The surface this binder covers is a methionine-rich patch on an antibiotic biosynthesis monooxygenase from Gammaproteobacteria, where short helices run through a loop into a strand and charged residues line the rim. All the complexes described here were modelled, and the binding outcomes are predictions drawn from those models, not measurements.

Target sequence: MHVTEIVLFRTKPDCADEGLELARKVPQEAAKFGRMREHRTYRSTEDPCLLCHHIVWESMADFEKANAHFSDFPSGPRLMACMEPDMTMHHFELMSQGQGQQAEAVQKA

Starting minibinder, 75 residues: MFTEEELARKAERIIEAFLEEIRREGPRISQQAVFDYTFRFLDEIAPDESPAARERAVEVFATLFKARVAARRRR

Predicted structure:
């Protein structure tokens, strides 16, 4: 069963640009140690220091395998050095999904 | 700035305290807890240090904590 990982974290203001660059690299590095289907990095529209990793793993075991190697990600320790301590990490199973309506279809009425 | 020896000694003391705090948790330490203790270590020994010094502290902590967790499991 595919597992979605959501990580919310803040960069320190003094290294926000470096922190964002490192945040983009960490999922790529993690993908070398476990089977990863996709990854996305988001930045909050309300707080430019608040970031989110959205990672889909083939299984929880793939996450666990990759995560055991976190200190071996070249960007991992560096990213943590740029972070505030309020990081949260959660794992989810997909319960439903769908497609949004096209804007053209909505406006046709 | 800490020497390697000073950093390692502080890390070991903090890790022992962390392991005592979590000794009554189940057979595994969650990855969230590992990150939380790493941040507590950073805040205790390198709150105002450069990114490079903080990066080094993360590496030292991760190495020592992993070794101590593995040693406890063999007992």
């Amino acid at each position: 069963m595919h597992v979605t990982e959501i990580v919310l974290f803040r960069t320190k203001p003094d290294c926000a640009d470096e922190g964002l660059e490192l945040a983009r690299k960490v999922p790529q590095e993690a993908a070398k140690f476990g089977r990863m289907r996709e990854h996305r990095t988001y930045r909050s529209t309300e707080d430019p220091c608040l970031l989110c990793h959205h990672i889909v793993w083939e299984s929880m075991a793939d996450f666990e395998k990759a995560n055991a190697h976190f200190s071996d990600f070249p960007s991992g320790p560096r990213l943590m050095a740029c972070m505030e301590p309020d990081m949260t990490m959660h794992h989810f199973e997909l319960m439903s999904q769908g497609q949004g309506q096209q804007a053209e279809a909505v406006q046709k009425a | 700035m800490f020497t390697e020896e000073e950093l390692a000694r502080k890390a070991e003391r903090i890790i022992e305290a962390f392991l005592e705090e979590i000794r009554r948790e189940g057979p595994r330490i969650s990855q969230q807890a590992v990150f939380d203790y790493t941040f507590r270590f950073l805040d205790e020994i390198a709150p105002d240090e450069s990114p490079a010094a903080r990066e080094r502290a993360v590496e030292v902590f991760a190495t020592l904590f992993k070794a101590r967790v593995a040693a406890r499991r063999r007992r």

The binder met this surface mainly with its second and third helices. Each change was made on the working design, meaning the best one so far, which at first was the starting sequence.

The first design combined Q32R/L42Y in the second helix. Binder Gln32 had hydrogen-bonded to the backbone of target Met87 and Met89 and rested on Thr88, while binder Leu42 only grazed target Met80. The variant's predicted binding fell far short of the working design's. The models could not place it reliably, so there were no new contacts to read, and the effects of the two changes could not be separated.

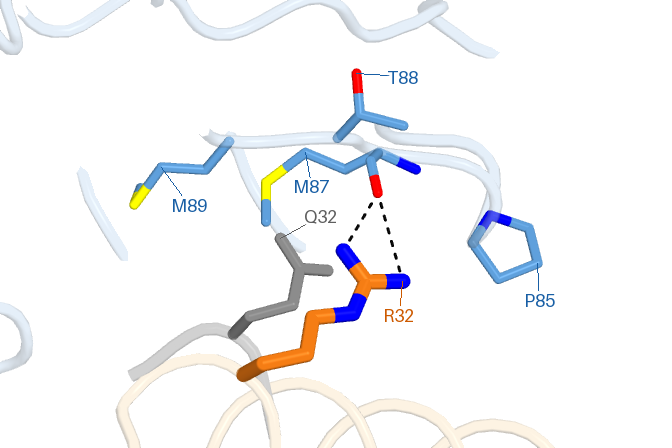
Q32R near target Pro85, Met87, Thr88 and Met89, with the old side chain gray, the new one orange and target residues blue. The close-ups each come from a single predicted structure, whose polar contacts are dashed; the text follows the consensus of the predictions, so the two can differ.

D43L replaced a second-helix aspartate that just reached target Pro85. With this change, the binder was predicted to end up binding worse. It had no dependable position on the target, and so faint an original contact does not explain the loss.

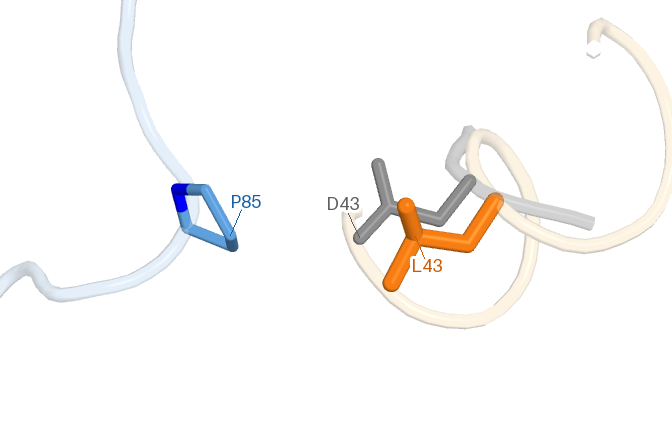
D43L beside target Pro85.

E55D shortened a third-helix glutamate that lay against target Pro77 and Arg78 and formed a salt bridge with the arginine. This form was predicted to grip the target far less tightly. No convincing docking emerged. Since aspartate keeps the charge but is a methylene shorter, reach probably mattered here.

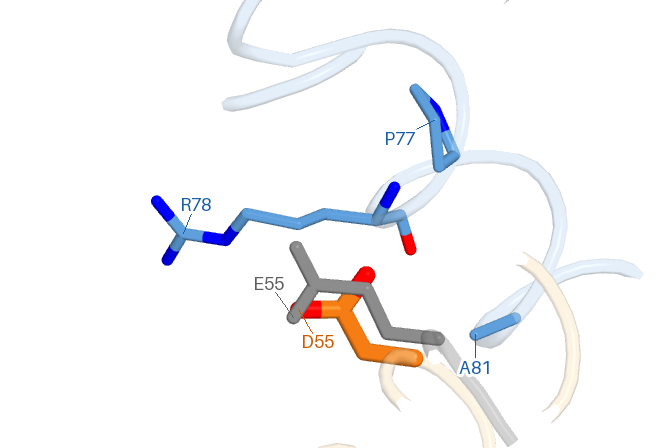
E55D with target Pro77, Arg78 and Ala81.

E55N put a short, neutral amide in place of the same glutamate, the partner of target Arg78. The prediction was a worse binder. Its placement was again uncertain. Asparagine has neither the length nor the charge for that salt bridge, though this does not explain why aspartate had cost more.

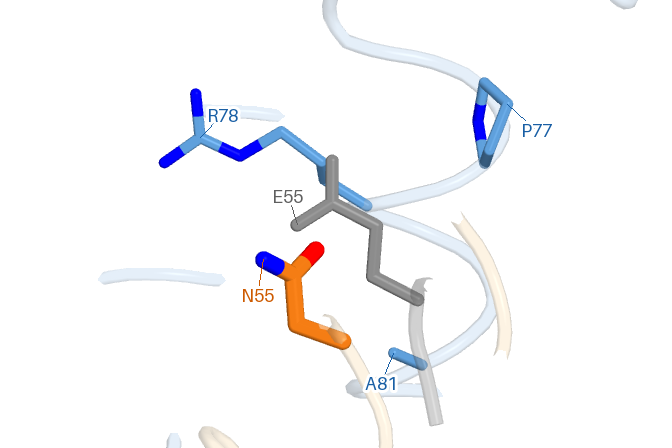
E55N with target Pro77, Arg78 and Ala81.

F35H changed the second-helix phenylalanine nestled among target Phe70, Met80, Met87 and Met89. In computed binding, the variant underperformed the working design by a wide margin. It settled into no trustworthy arrangement. A smaller, polar ring is presumably costly to bury among greasy side chains that offer it little hydrogen bonding.

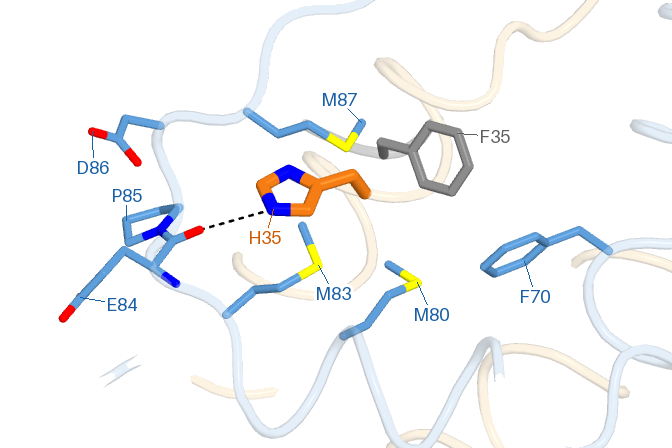
F35H among target residues including Phe70, Met80, Met83 and Met87.

E59R reversed the charge of a third-helix residue that leaned on target Pro77. Here the binder ended up binding better in the models, and this became the working design. Arg59 kept the proline contact and added hydrogen bonds to the backbone of target Ser71 and Pro74. The gain may have come from those bonds, or simply from removing a carboxylate near backbone carbonyls.

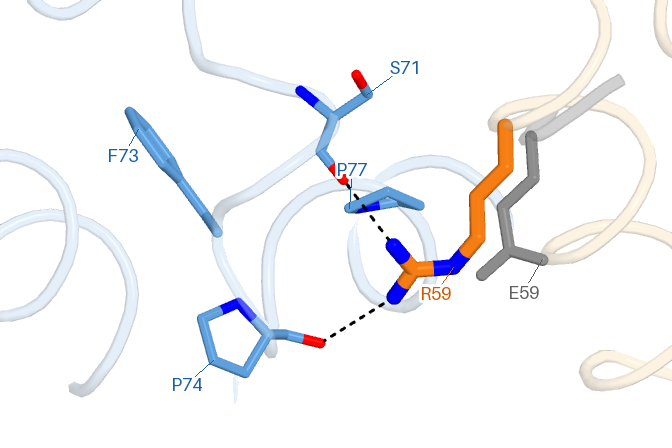
E59R with target Ser71, Phe73, Pro74 and Pro77.

D36Q lengthened and neutralized a second-helix aspartate that brushed target Pro85 and Met87. This form was expected to hold the target about as tightly, and it was not kept. Gln36 gained a hydrogen bond to the backbone of target Met87, which perhaps only repaid the cost of displacing water.

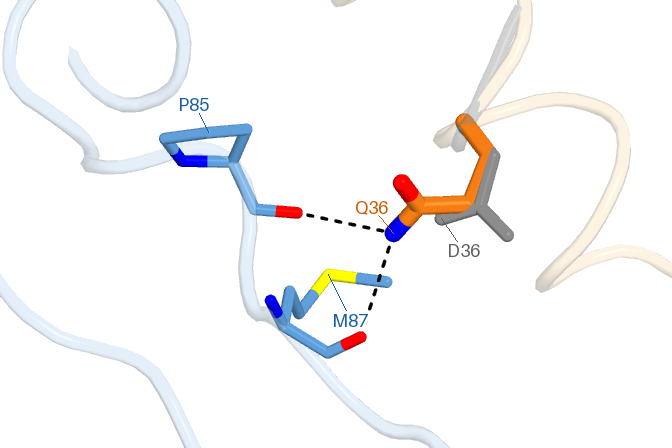
D36Q beside target Pro85 and Met87.

L42S/A62M altered both contact helices, where binder Leu42 had skimmed target Met80 and binder Ala62 had scarcely reached target Ser71. The result was a better predicted binder, and both changes were carried forward. Ser42 made no lasting contact, whereas Met62 lay across target Phe70, Ser71 and Met80. Elsewhere, binder Gln32, Pro51 and Arg54 gained packing against target Met87, Cys15 and Lys12, respectively. Wider coverage of the hydrophobic patch is a plausible reason, but neither change was tried alone, so the credit belongs to the pair.

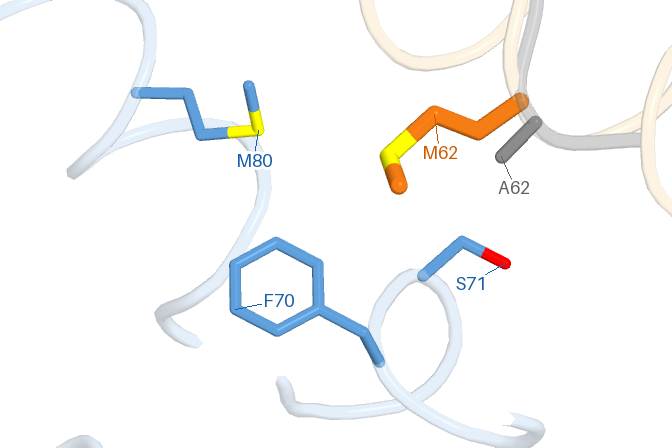
A62M with target Phe70, Ser71 and Met80.

E55I exchanged the glutamate on target Pro77 and Arg78 for a branched hydrocarbon. The variant's modelled binding trailed the working design's badly. Ile55 still touched both residues, but the salt bridge was gone. Binder Pro51 also left target Cys15, and binder Lys66 lost a salt bridge to target Asp72. Packing alone apparently could not stand in for a well-placed negative charge.

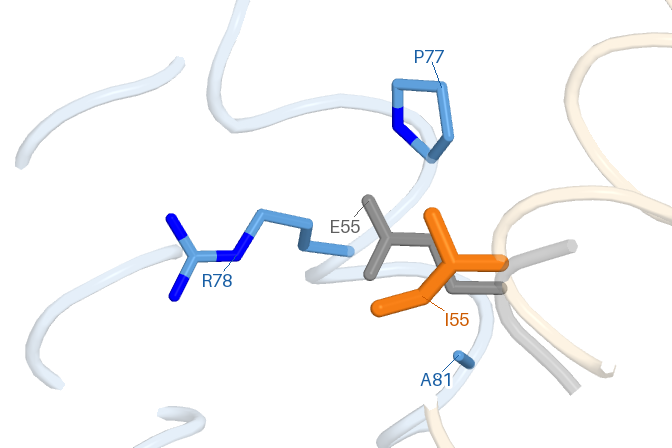
E55I with target Pro77, Arg78 and Ala81.

R59V replaced the new arginine, whose only steady contact in the working design was by then target Pro77. The binder was predicted to bind about as well as before, and Arg59 stayed. Valine rested on the same proline. This suggests that the earlier gain owed more to losing glutamate than to arginine's charge or hydrogen bonds.

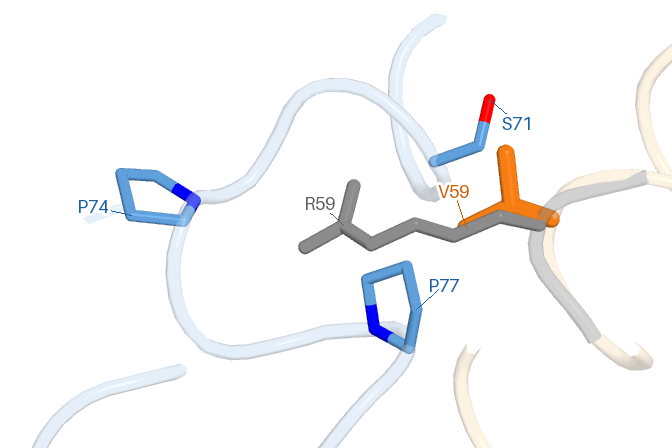
R59V with target Ser71, Pro74 and Pro77.

F39R put a charge into the second helix, where phenylalanine had covered target Met80, Met83, Pro85 and Met87. This form gripped less tightly in the prediction. Arg39 reached the same residues and even hydrogen-bonded to the backbone of target Glu84 and Pro85, although binder Gln31 lost contact with target Phe63. The added bonds probably did not pay for holding a charged group against methionines.

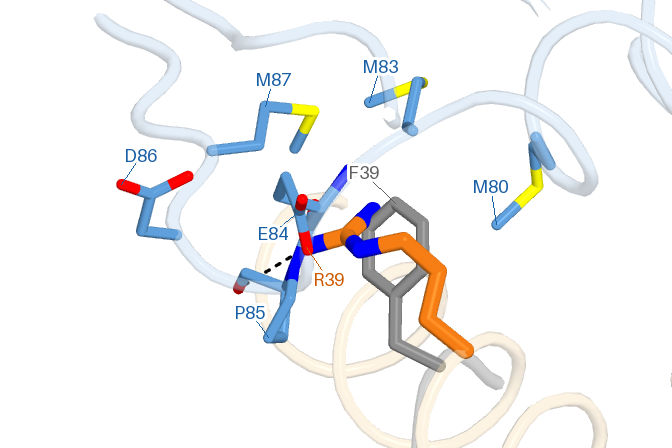
F39R among target residues including Met80, Met83, Glu84, Pro85 and Met87.

M62F set an aromatic ring where the binder's methionine lay on target Phe70, Ser71 and Met80. There was essentially no change in predicted binding, so Met62 remained. Phenylalanine had the same partners, which suggests that this site accepts hydrophobic bulk of more than one shape.

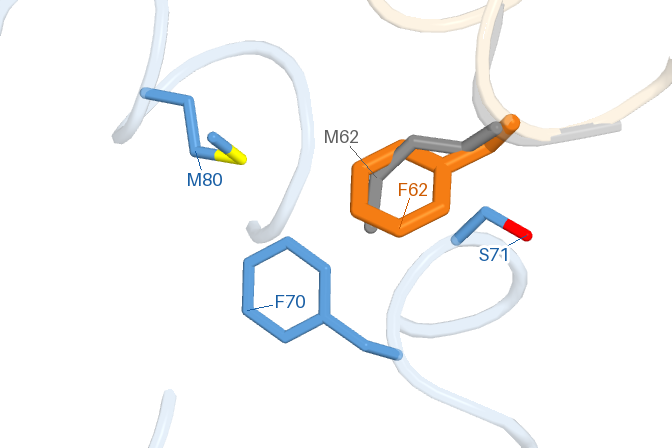
M62F with target Phe70, Ser71 and Met80.

A52S added a hydroxyl to a third-helix alanine in glancing contact with target Arg78. The variant's computed binding paralleled the working design's, and the change was dropped. Ser52 did hydrogen-bond to the arginine, but at the rim, water can likely do that job equally well.

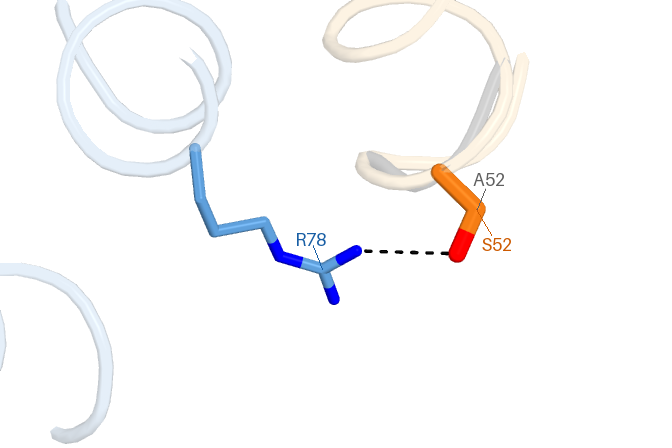
A52S beside target Arg78.

E55R/V58P changed neighbours on the third helix: the glutamate paired with target Arg78, and a valine seated on target Pro77 and Met80. With both in place, the binder ended up with far worse predicted binding. Arg55 only brushed target Glu18, Pro77, Arg78 and Ala81, while Pro58 kept valine's partners and added target Ala81. Further off, binder Gln31 and Gln32 lost their holds on target Phe63 and Met87, respectively. Repulsion between arginines and distortion of the helix by proline are both plausible, and this design cannot distinguish them.

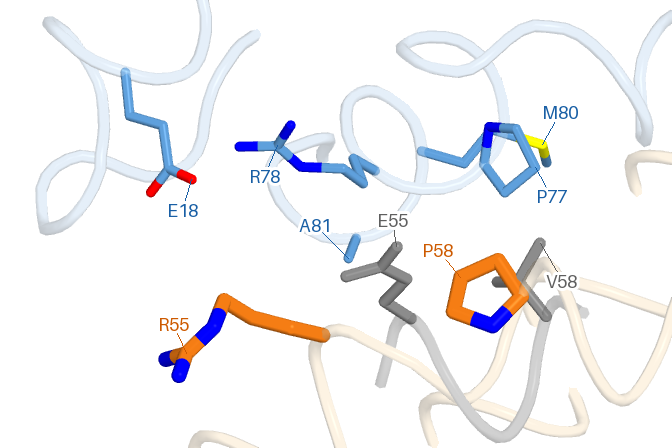
E55R/V58P with target Glu18, Pro77, Arg78, Met80 and Ala81.

F39R/A52G revisited the phenylalanine over the target's methionines and Pro85, and trimmed the alanine near target Arg78. This form was predicted to hold the target less tightly. Arg39 touched target Met83 and Pro85 and bonded to the Glu84 backbone, but left Met80 and Met87. Gly52 remained marginal, and binder Gln32 came off target Thr88. Since F39R alone had given a similar loss, the arginine was probably enough to account for it.

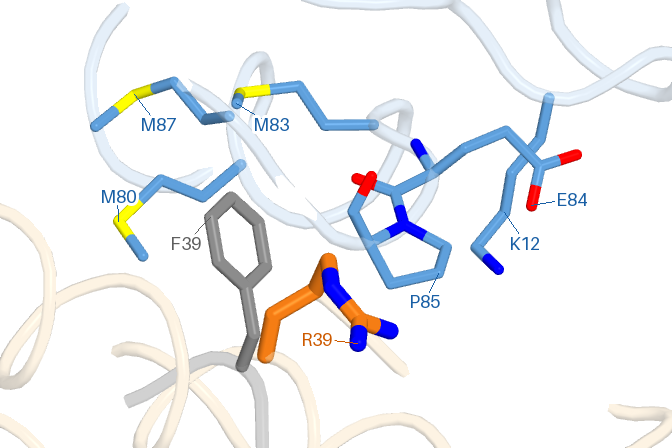
F39R with target Lys12, Met80, Met83, Glu84, Pro85 and Met87.

Q32S shortened the glutamine that bonded to the backbone of target Met87 and Met89 and lay against Met87 and Thr88. The models gave a better binder, which became the working design. Ser32 hardly reached the target, but binder Gln31 moved from target Asn67 onto Met60 and His91. Binder Phe35 picked up target Asn67, while binder Phe39 gave up target Met87. The smaller residue may have let this end of the helix settle more favorably, outweighing the lost hydrogen bonds.

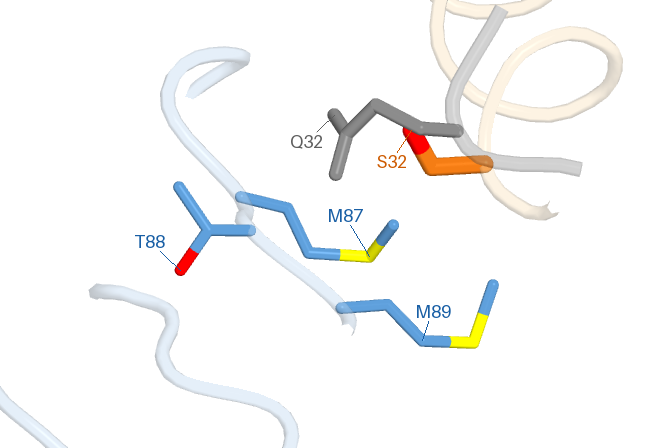
Q32S with target Met87, Thr88 and Met89.

F39S removed the ring lying on target Met80, Met83 and Pro85. This variant greatly underperformed the working design in predicted binding. Ser39 kept only the proline, and binder Gln31 left target Met60 and His91. Binder Asp43 gained a salt bridge to target Lys12 but also approached the like-charged Glu84. Uncovering the methionines was the likely cost, and arginine's long aliphatic stem may explain why it had done less harm.

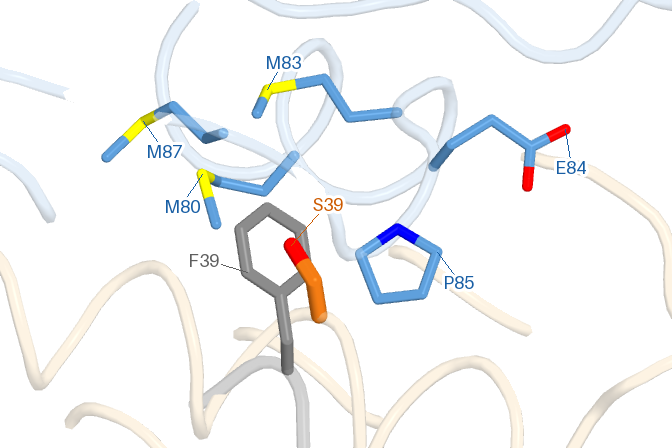
F39S with target Met80, Met83, Glu84, Pro85 and Met87.

F35L put a smaller hydrophobe in place of the ring surrounded by target Asn67, Phe70, Met80, Met87 and Met89. With leucine there, the binder was expected to bind far worse. Leu35 no longer reached target Asn67 or Met89, and binder Gln31 traded target Met60 and His91 for a hydrogen bond from its own backbone to Asn67. Taken with the histidine result, this suggests a pocket that needs a side chain both large and nonpolar.

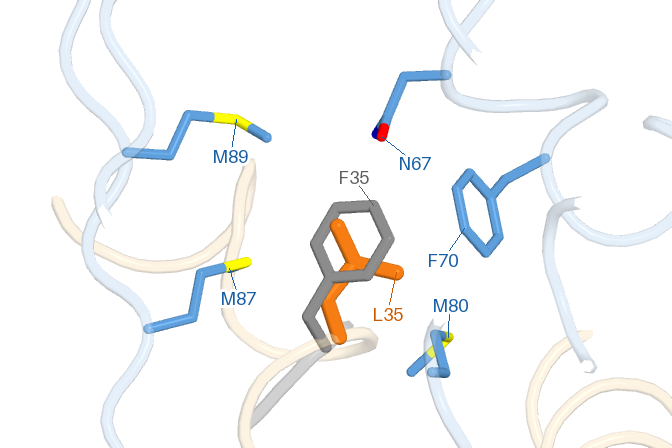
F35L with target Asn67, Phe70, Met80, Met87 and Met89.

The best design overall carried Q32S/L42S/E59R/A62M. Its interface was modelled with confidence, and its predicted binding was far better than that of the starting design.

Final sequence: MFTEEELARKAERIIEAFLEEIRREGPRISQSAVFDYTFRFSDEIAPDESPAARERAVRVFMTLFKARVAARRRR

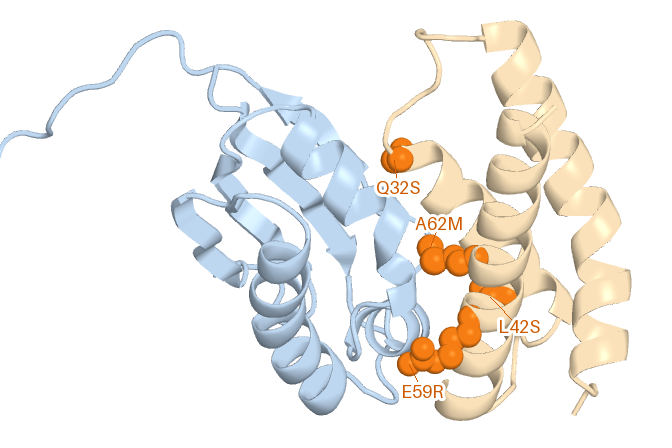
The whole final complex, with the target pale blue, the binder pale orange and the side chains that differ from the start as orange spheres.

Against this target, the predictions favor a hydrophobic core centred on target Met80. Binder Phe35 and Phe39 carry it, with Thr38 and Val58 alongside, and methionine or phenylalanine at binder position 62 extends it over target Phe70. At the rim they favor glutamate at binder position 55, which has both the length and the charge to pair with target Arg78. Binder Arg54 and Lys66 also formed salt bridges in the final model, to target Asp14 and Asp72, though neither was varied. Binder position 59 does well with arginine or valine in place of glutamate, and position 32 with a small serine, beside a Gln31 that lies on target Met60, Phe63 and His91.

The predictions argue against shrinking either core phenylalanine or making it polar, and against shortening or neutralizing Glu55. They also give little reason to chase extra hydrogen bonds, since those added at binder positions 36 and 52 brought no computed gain, and those at 39 did not make up for the missing ring.